# Mutating a minibinder against a probable thymidylate kinase

The starting design is a 66-residue minibinder with no reliably predicted position on its target, the probable thymidylate kinase of Methanospirillum hungatei JF-1.

Target sequence: MLVTIEGIDGSGKSTLHKALGPYLADLNPVITCEPGSTWIGEAVRRAIREHADPIAEALLFVADHAAHLREVVRPALSEDRLVISDRYIDSRLVYQQVTLDGIIPDPRTWLRAVHQGWTIMPDLTILLAVPVPVALERTGKRGSGEHFEQESVLTKVQEYYMQLVEEDTARFLILDGTLPPEHILKVAGEAIRFRFDEMNRKKKKS

Starting binder sequence: MRRRIRKAWRLYEKYGGVFDGAASYFNDELDDDEAREKLKEFLKRVYGMDDDEAEEAVDEIEEELE

A model of the two together, with the target as the first chain:
């Protein structure tokens, strides 16, 4: 079963992702992330730091996704393991839609096309939603010289996440990232158990 | 869609989670009785509702999806 954790920076995504491994230890989950730990993942991190060309950055993210599938996700899924990824395909669709705006005429269609035929769609995506001002405060960015640009970017990214939810509603569980971390962990962890049991029940019937 | 999102947020505040994703999870593939029972099971197990709370929540979710 492939589970992904998504949300804007400052939504509490990393806190939840770190806590899910211990919470679900009885299921022996594979805990992973994008960008990955490969040299391609390091190239992605460098491209971000150095403000690389937006098309070059997007293609490096796609290359990282392919490497992550080969090295981690496909092997784990072939062994019927639970995989929990901090960011995945939805991050590419929403963040790169912002960075490619005005560069590619229809960036969402282009991003979907480059992933078509070889990606693996998640079985469950947990989306942490927060008011953008709350996210900016948590990252220490509120009141910085970059505040208005970052607020605009994060607002667009969260709007794009909600558009993905509307397109594939059954795949998403939206959680309020302003709630206590223990509550978020319990709901997310038990939702993962519920879906895992549902998938195992369907396998026994077939 | 904007109307469904607003309704989901109201029910989220009342039931401690976004129900719209759960309701859509069962909406397209199951008959009304199966979808209702699976949604009730989900609410009891994931949100810790008792039987009466889950029944009321399912009734409200179904009403909001009309």
């Amino acid at each position: 079963m492939l589970v992904t954790i998504e949300g804007i920076d400052g939504s509490g995504k990393s806190t939840l992702h770190k806590a899910l491994g211990p919470y679900l230890a009885d299921l022996n989950p594979v805990i992973t992330c994008e960008p990955g730990s490969t040299w391609i993942g390091e190239a992605v991190r460098r491209a971000i730091r150095e403000h690389a060309d937006p098309i070059a950055e997007a293609l490096l993210f796609v290359a990282d996704h392919a490497a992550h599938l080969r090295e981690v996700v496909r092997p784990a899924l072939s062994e019927d393991r639970l995989v929990i990824s901090d960011r995945y395909i939805d991050s590419r669709l929403v963040y790169q839609q912002v960075t490619l705006d005005g560069i590619i005429p229809d960036p969402r269609t282009w991003l979907r096309a480059v992933h078509q035929g070889w990606t693996i769609m998640p079985d469950l995506t947990i989306l942490l939603a927060v008011p953008v001002p709350v996210a900016l405060e948590r990252t220490g960015k509120r009141g910085s010289g970059e505040h208005f640009e970052q607020e605009s970017v994060l607002t667009k990214v969260q709007e794009y996440y909600m558009q993905l939810v509307e397109e594939d509603t059954a795949r998403f569980l939206i959680l309020d990232g302003t709630l206590p971390p223990e509550h978020i962990l319990k709901v997310a962890g038990e939702a993962i158990r519920f879906r895992f049991d549902e998938m195992n029940r369907k396998k026994k019937k077939s | 869609m904007r109307r469904r999102i607003r309704k989901a947020w109201r029910l989220y505040e009342k039931y401690g989670g976004v129900f719209d994703g759960a309701a859509s999870y069962f909406n397209d593939e199951l008959d009304d009785d199966e979808a209702r029972e699976k949604l009730k099971e989900f609410l009891k197990r994931v949100y810790g509702m008792d039987d009466d709370e889950a029944e009321e929540a399912v009734d409200e979710i179904e009403e909001e999806l009309e």

All structures and outcomes here are computed, and none is confirmed by experiment. Each design is made from and compared with the parent sequence, meaning the best design so far.

## p.Tyr15Lys and p.Gly21Asn

Q: Binder Tyr15 in helix 1 becomes lysine, and Gly21 in helix 2 becomes asparagine. Neither has dependable contacts beforehand. What happens?

A: The prediction is essentially unchanged, and the starting design remains the parent. The binder's placement is still too uncertain to interpret.

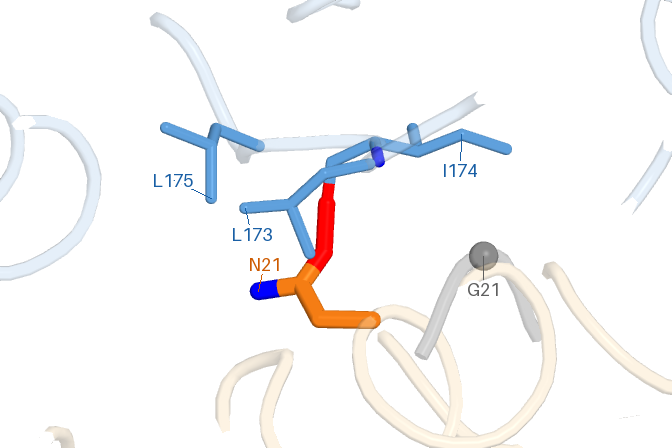
Binder p.Gly21Asn near target Leu173, Ile174 and Leu175 (blue), with the old side chain (gray) overlaid on the new (orange). In every panel, a dashed line is a polar contact in that particular model; the text follows the consensus of the predictions, so the two can differ.

## p.Val18Ile and p.Gly21Lys

Q: In binder helix 2, Val18 becomes isoleucine and Gly21 becomes lysine, again without established contacts. How does this design fare?

A: It comes out ahead in the prediction and becomes the parent sequence. Lys21 hydrogen-bonds to the backbone of target Ala170, while Ile18 finds no consistent partner. The lysine may help locate the helix, although neither mutation is tested alone.

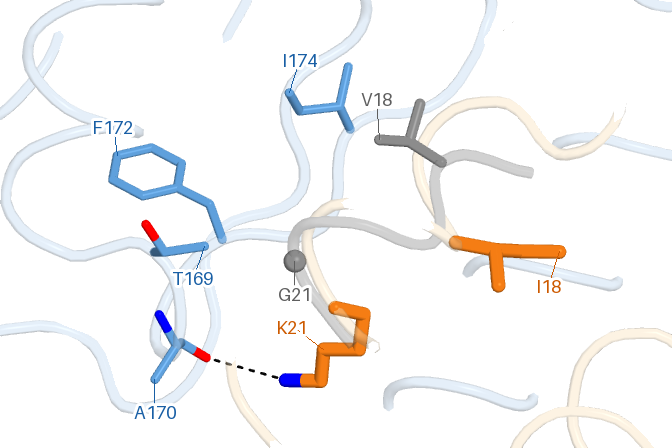
Binder p.Val18Ile and p.Gly21Lys with target Thr169, Ala170, Phe172 and Ile174.

## p.Met1Tyr and p.Arg2Lys

Q: In the binder's opening loop, Met1 has no regular contact and Arg2 forms a salt bridge with target Glu166. What do tyrosine and lysine do in their places?

A: They are predicted to weaken binding and are dropped. The binder's position becomes uncertain. Lysine keeps the positive charge, so arginine's shape may matter, or the tyrosine may interfere.

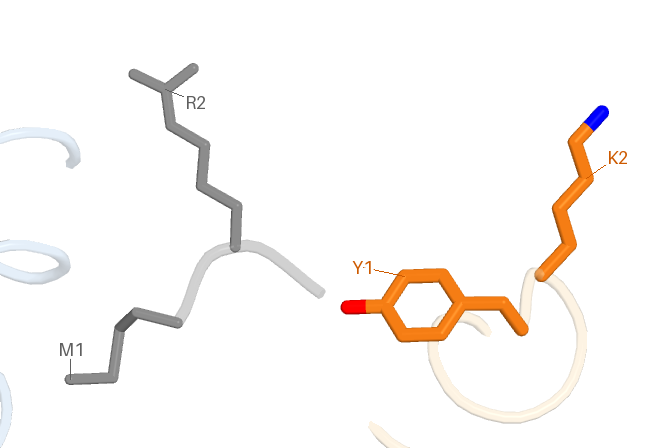
Binder p.Met1Tyr and p.Arg2Lys, with the old binder overlaid on the new pose.

## p.Arg2Glu and p.Lys21Trp

Q: Binder Arg2, paired with target Glu166, becomes glutamate. Binder Lys21, bonded to target Ala170, becomes tryptophan. What follows?

A: The design falls far behind in the prediction, so the parent stays. No reliable pose emerges. Glutamate could repel target Glu166, and bulky tryptophan may not reproduce lysine's hydrogen bond.

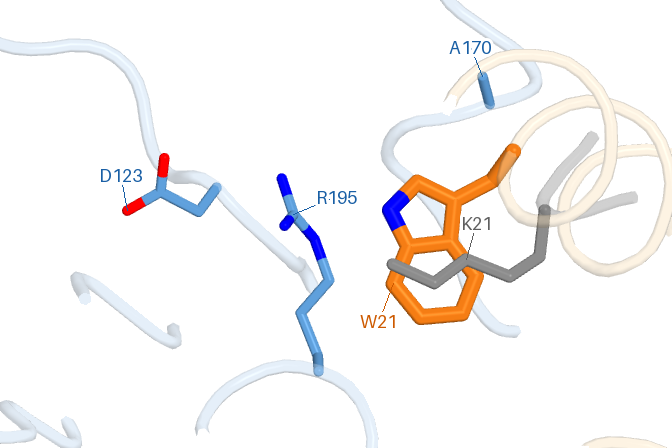
Overlay of binder p.Lys21Trp near target Asp123, Ala170 and Arg195.

## p.Asp20Gln

Q: Asp20 in binder helix 2 only grazes target Thr169 and Ile174. How does glutamine compare?

A: Glutamine is predicted to strengthen binding and joins the parent sequence. It rests against target Val165, Thr169 and Ile174 and hydrogen-bonds to the backbone of Thr169 and Phe172. A longer, neutral side chain probably suits this partly hydrophobic patch better than a short, charged one.

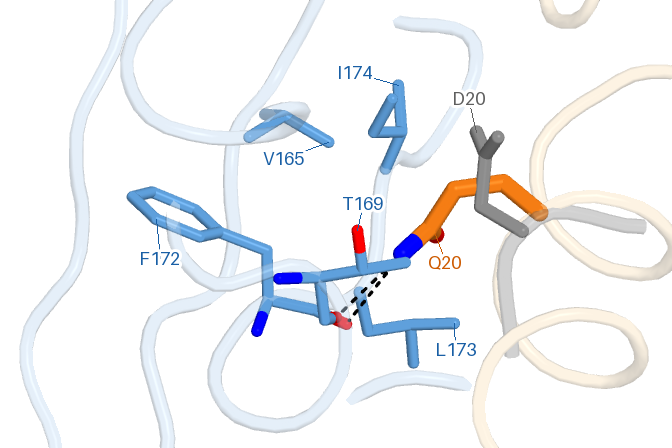
Binder p.Asp20Gln with target Val165, Thr169, Phe172 and Ile174.

## p.Gln20Gly

Q: What if binder Gln20, with that packing and those backbone bonds, becomes glycine?

A: This design comes out behind in the prediction, and Gln20 stays. Glycine merely brushes target Thr169 and Ala170. Binder Lys21 loses its bond to target Ala170 and approaches the like-charged Arg195. Despite gains elsewhere, including a salt bridge from binder Arg4 to target Glu166, removing the side chain seems to unseat helix 2.

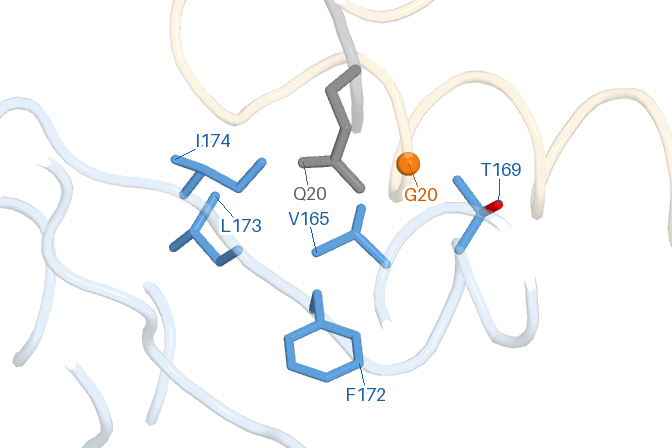
Binder p.Gln20Gly with target Val165, Thr169, Phe172 and Ile174.

## p.Lys7Asn and p.Gln20Ile

Q: Binder Lys7, a loop residue without a steady partner, becomes asparagine. Gln20, bonded to target Thr169 and Phe172, becomes isoleucine. What is the effect?

A: The pair comes out far ahead in the prediction, and both are carried forward. Binder Asn7 and Ala8 gain backbone hydrogen bonds to target Glu166, and binder Tyr12 now meets target Met162. Ile20 gives up glutamine's bonds but lies against target Ile174. Better seating of helix 1 may outweigh that loss, though the credit cannot be divided between the mutations.

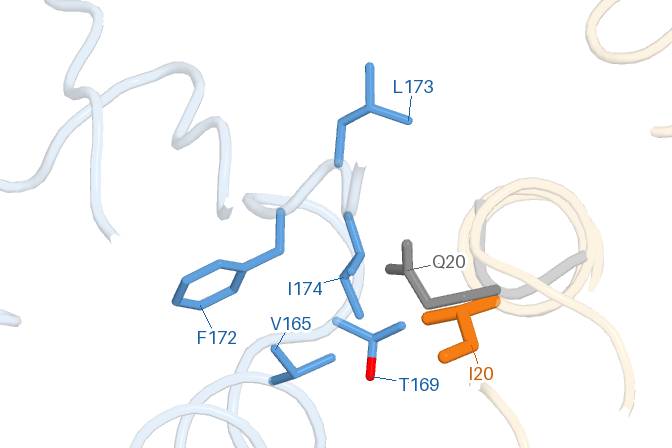
Binder p.Gln20Ile with target Val165, Thr169, Phe172 and Ile174.

## p.Trp9Thr

Q: Trp9 in binder helix 1 lies against target Gln158 and Met162. What happens with threonine?

A: Predicted binding weakens sharply, so Trp9 is retained. Threonine makes no lasting contact, and binder Asn7 and Ala8 lose their bonds to target Glu166, although binder Ile20 gains packing. The broad indole ring probably holds this end of the helix in place.

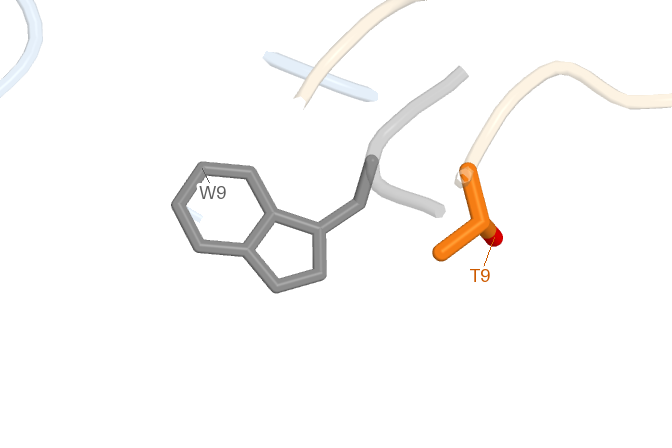
Binder p.Trp9Thr, with the old binder overlaid on the new pose.

## p.Asn7Lys and p.Tyr12Phe

Q: Binder Asn7, bonded to target Glu166, returns to lysine. Tyr12 in helix 1, touching target Ala129, Met162 and Ile174, becomes phenylalanine. Where does this design land?

A: It lands far behind in the prediction and is discarded. Phe12 keeps target Met162 and Ile174 but loses Ala129, and neither binder Lys7 nor Ala8 bonds to target Glu166. Asparagine may favor the loop shape behind those bonds, though the missing tyrosine hydroxyl could also matter.

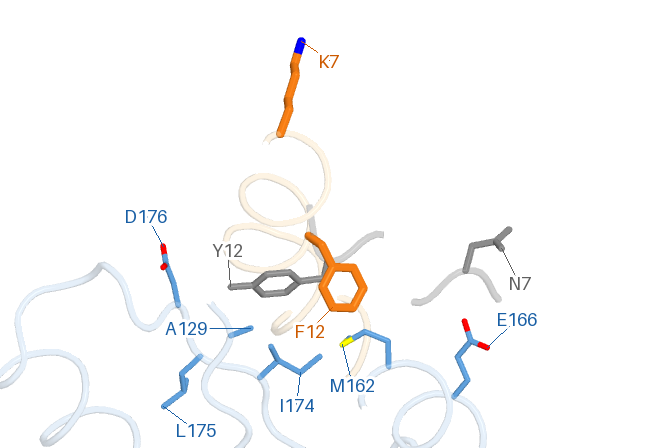
Binder p.Asn7Lys and p.Tyr12Phe with target Ala129, Met162, Glu166 and Ile174.

## p.Ser24Phe

Q: Ser24 in binder helix 2 sits against target Thr169 and Ala170. How does phenylalanine fare?

A: It is predicted to weaken binding greatly, and serine stays. The binder no longer has a well-defined position, plausibly because the ring cannot fit where helix 2 runs close to the target.

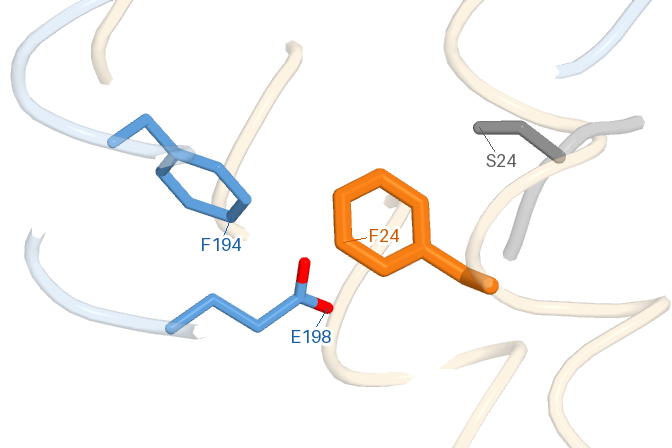
Overlay of binder p.Ser24Phe near target Phe194 and Glu198.

## p.Lys38His

Q: Lys38 in binder helix 3 forms a salt bridge with target Glu198. What does histidine change?

A: The design comes out far behind in the prediction, leaving the parent unchanged. His38 touches target Phe194 and hydrogen-bonds to Glu198, but the distant binder Asn7 and Ala8 lose their bonds to target Glu166. A shift of the whole binder may cost more than the local contacts repay.

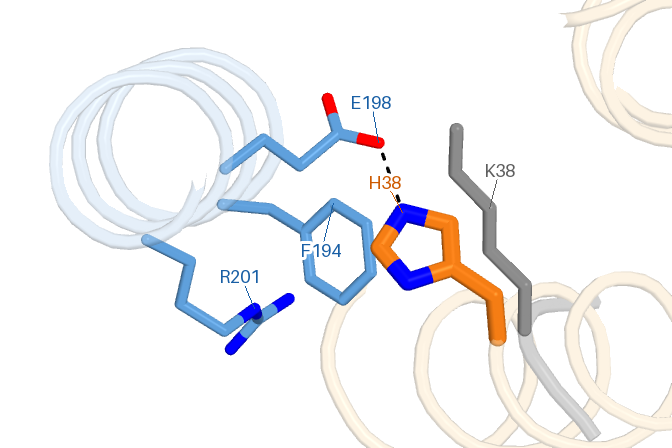
Binder p.Lys38His with target Phe194, Glu198 and Arg201.

## p.Ala8Val and p.Lys38Asn

Q: Ala8 in binder helix 1, nestled against target Met162, Val165 and Glu166, becomes valine. Binder Lys38, paired with target Glu198, becomes asparagine. What results?

A: The prediction is about level, and the parent sequence is kept. Val8 preserves alanine's packing and backbone bond, while Asn38 only skims target Phe194. The salt bridge therefore looks dispensable, unless valine compensates for its loss.

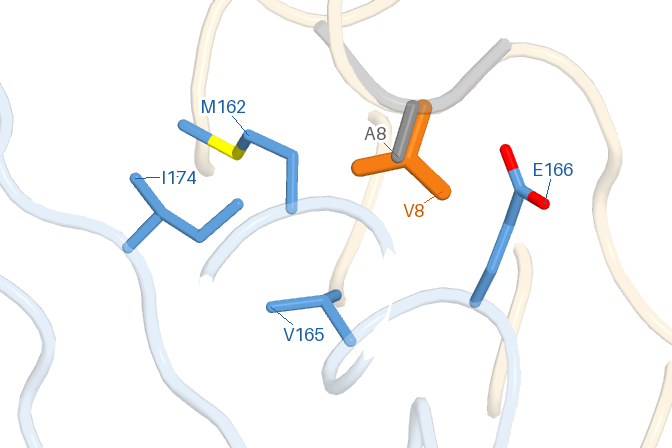
Binder p.Ala8Val with target Met162, Val165, Glu166 and Ile174.

## p.Asn7Leu and p.Lys21Phe

Q: Binder Asn7 bonds to target Glu166. In this parent, binder Lys21 bonds to the backbone of target Ala170 and Phe172 and leans on Leu173. What if they become leucine and phenylalanine?

A: Predicted binding is much weaker, and neither is kept. The pose is unreliable. Phenylalanine cannot supply lysine's side-chain hydrogen bonds, and leucine may reshape the loop, so either could be responsible.

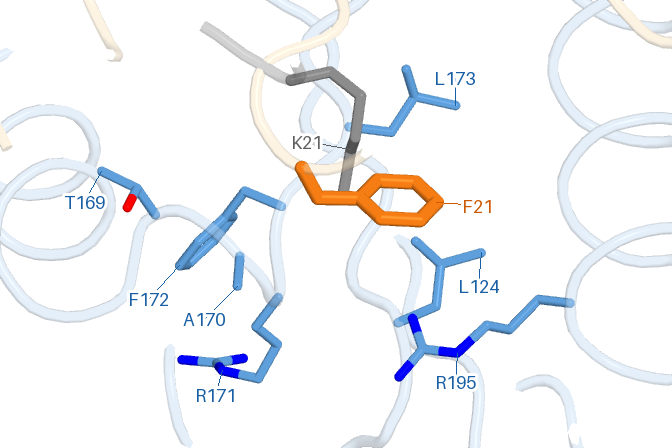
Binder p.Lys21Phe with target Ala170, Phe172, Leu173 and Arg195.

## p.Ala8Pro and p.Arg45Tyr

Q: Binder Ala8, with its backbone bond to target Glu166, becomes proline. Arg45 in helix 3, which rests on target Phe194 and pairs with Asp197, becomes tyrosine. How do they compare with the parent?

A: They trail far behind in the prediction and are dropped. No trustworthy contacts remain to explain why. Proline lacks a backbone amide hydrogen and tyrosine lacks a positive charge, so each could remove a polar anchor.

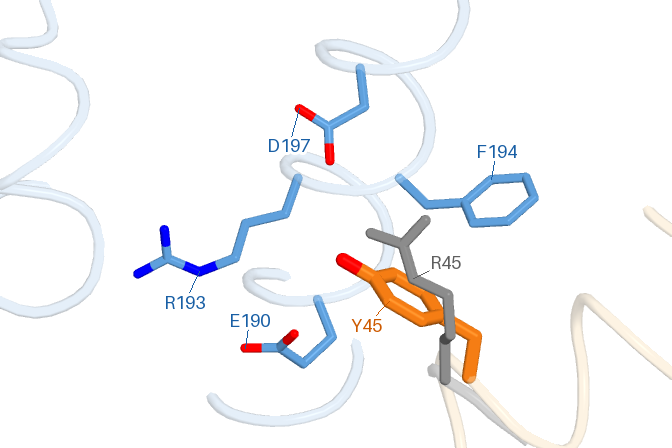
Binder p.Arg45Tyr with target Glu190, Arg193, Phe194 and Asp197.

## p.Phe42Val and p.Tyr47Ala

Q: In binder helix 3, Phe42 covers target Leu173 and Phe194, and Tyr47 touches target Val187. What happens with valine and alanine, respectively?

A: The mutations are predicted to weaken binding greatly, and the parent stands. The binder's placement becomes doubtful, perhaps because the smaller side chains leave hydrophobic surface uncovered. Their separate effects are unknown.

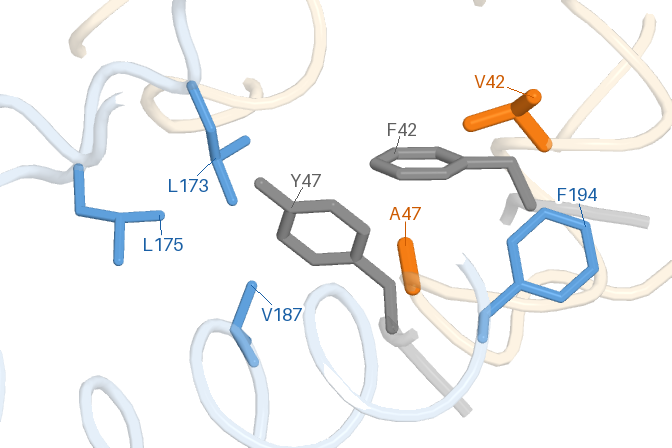
Binder p.Phe42Val and p.Tyr47Ala with target Leu173, Leu175, Val187 and Phe194.

## The resulting design and what the target favors

The best design carries p.Lys7Asn, p.Val18Ile, p.Asp20Ile and p.Gly21Lys. It comes out far ahead of the start in the prediction, with a confidently modelled interface.

Final binder sequence: MRRRIRNAWRLYEKYGGIFIKAASYFNDELDDDEAREKLKEFLKRVYGMDDDEAEEAVDEIEEELE

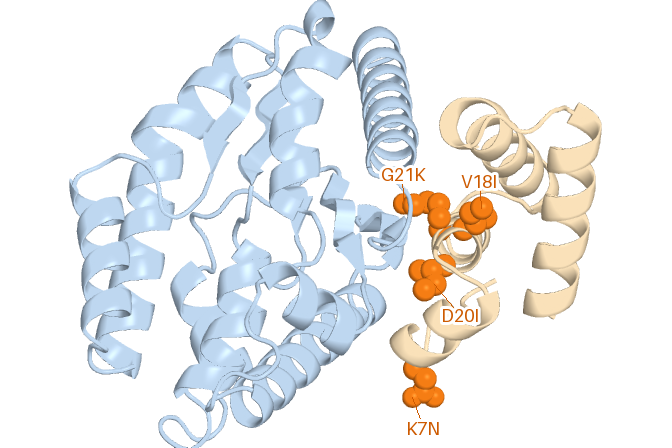
The final complex, with the target pale blue, the binder pale orange and side chains that differ from the start as orange spheres.

The predictions favor backbone hydrogen bonds from binder positions 7 and 8 to target Glu166, with asparagine at 7 and alanine or possibly valine at 8. Nearby, the binder's aromatic Trp9 and Tyr12 cover target Met162.

In binder helix 2, they favor an uncharged side chain at 20 that reaches target Ile174, lysine at 21 to bond with the target backbone, and a small residue at 24. In helix 3, binder Phe42, Arg45, Val46 and Tyr47 cover the surface around target Val187 and Phe194, with the arginine also pairing with target Asp197.

They disfavor threonine at binder position 9, glycine at 20, phenylalanine at 24 and histidine at 38. Paired mutations also suggest, less conclusively, keeping Arg2 and avoiding proline at 8, aromatic rings at 21 and smaller side chains at 42 and 47.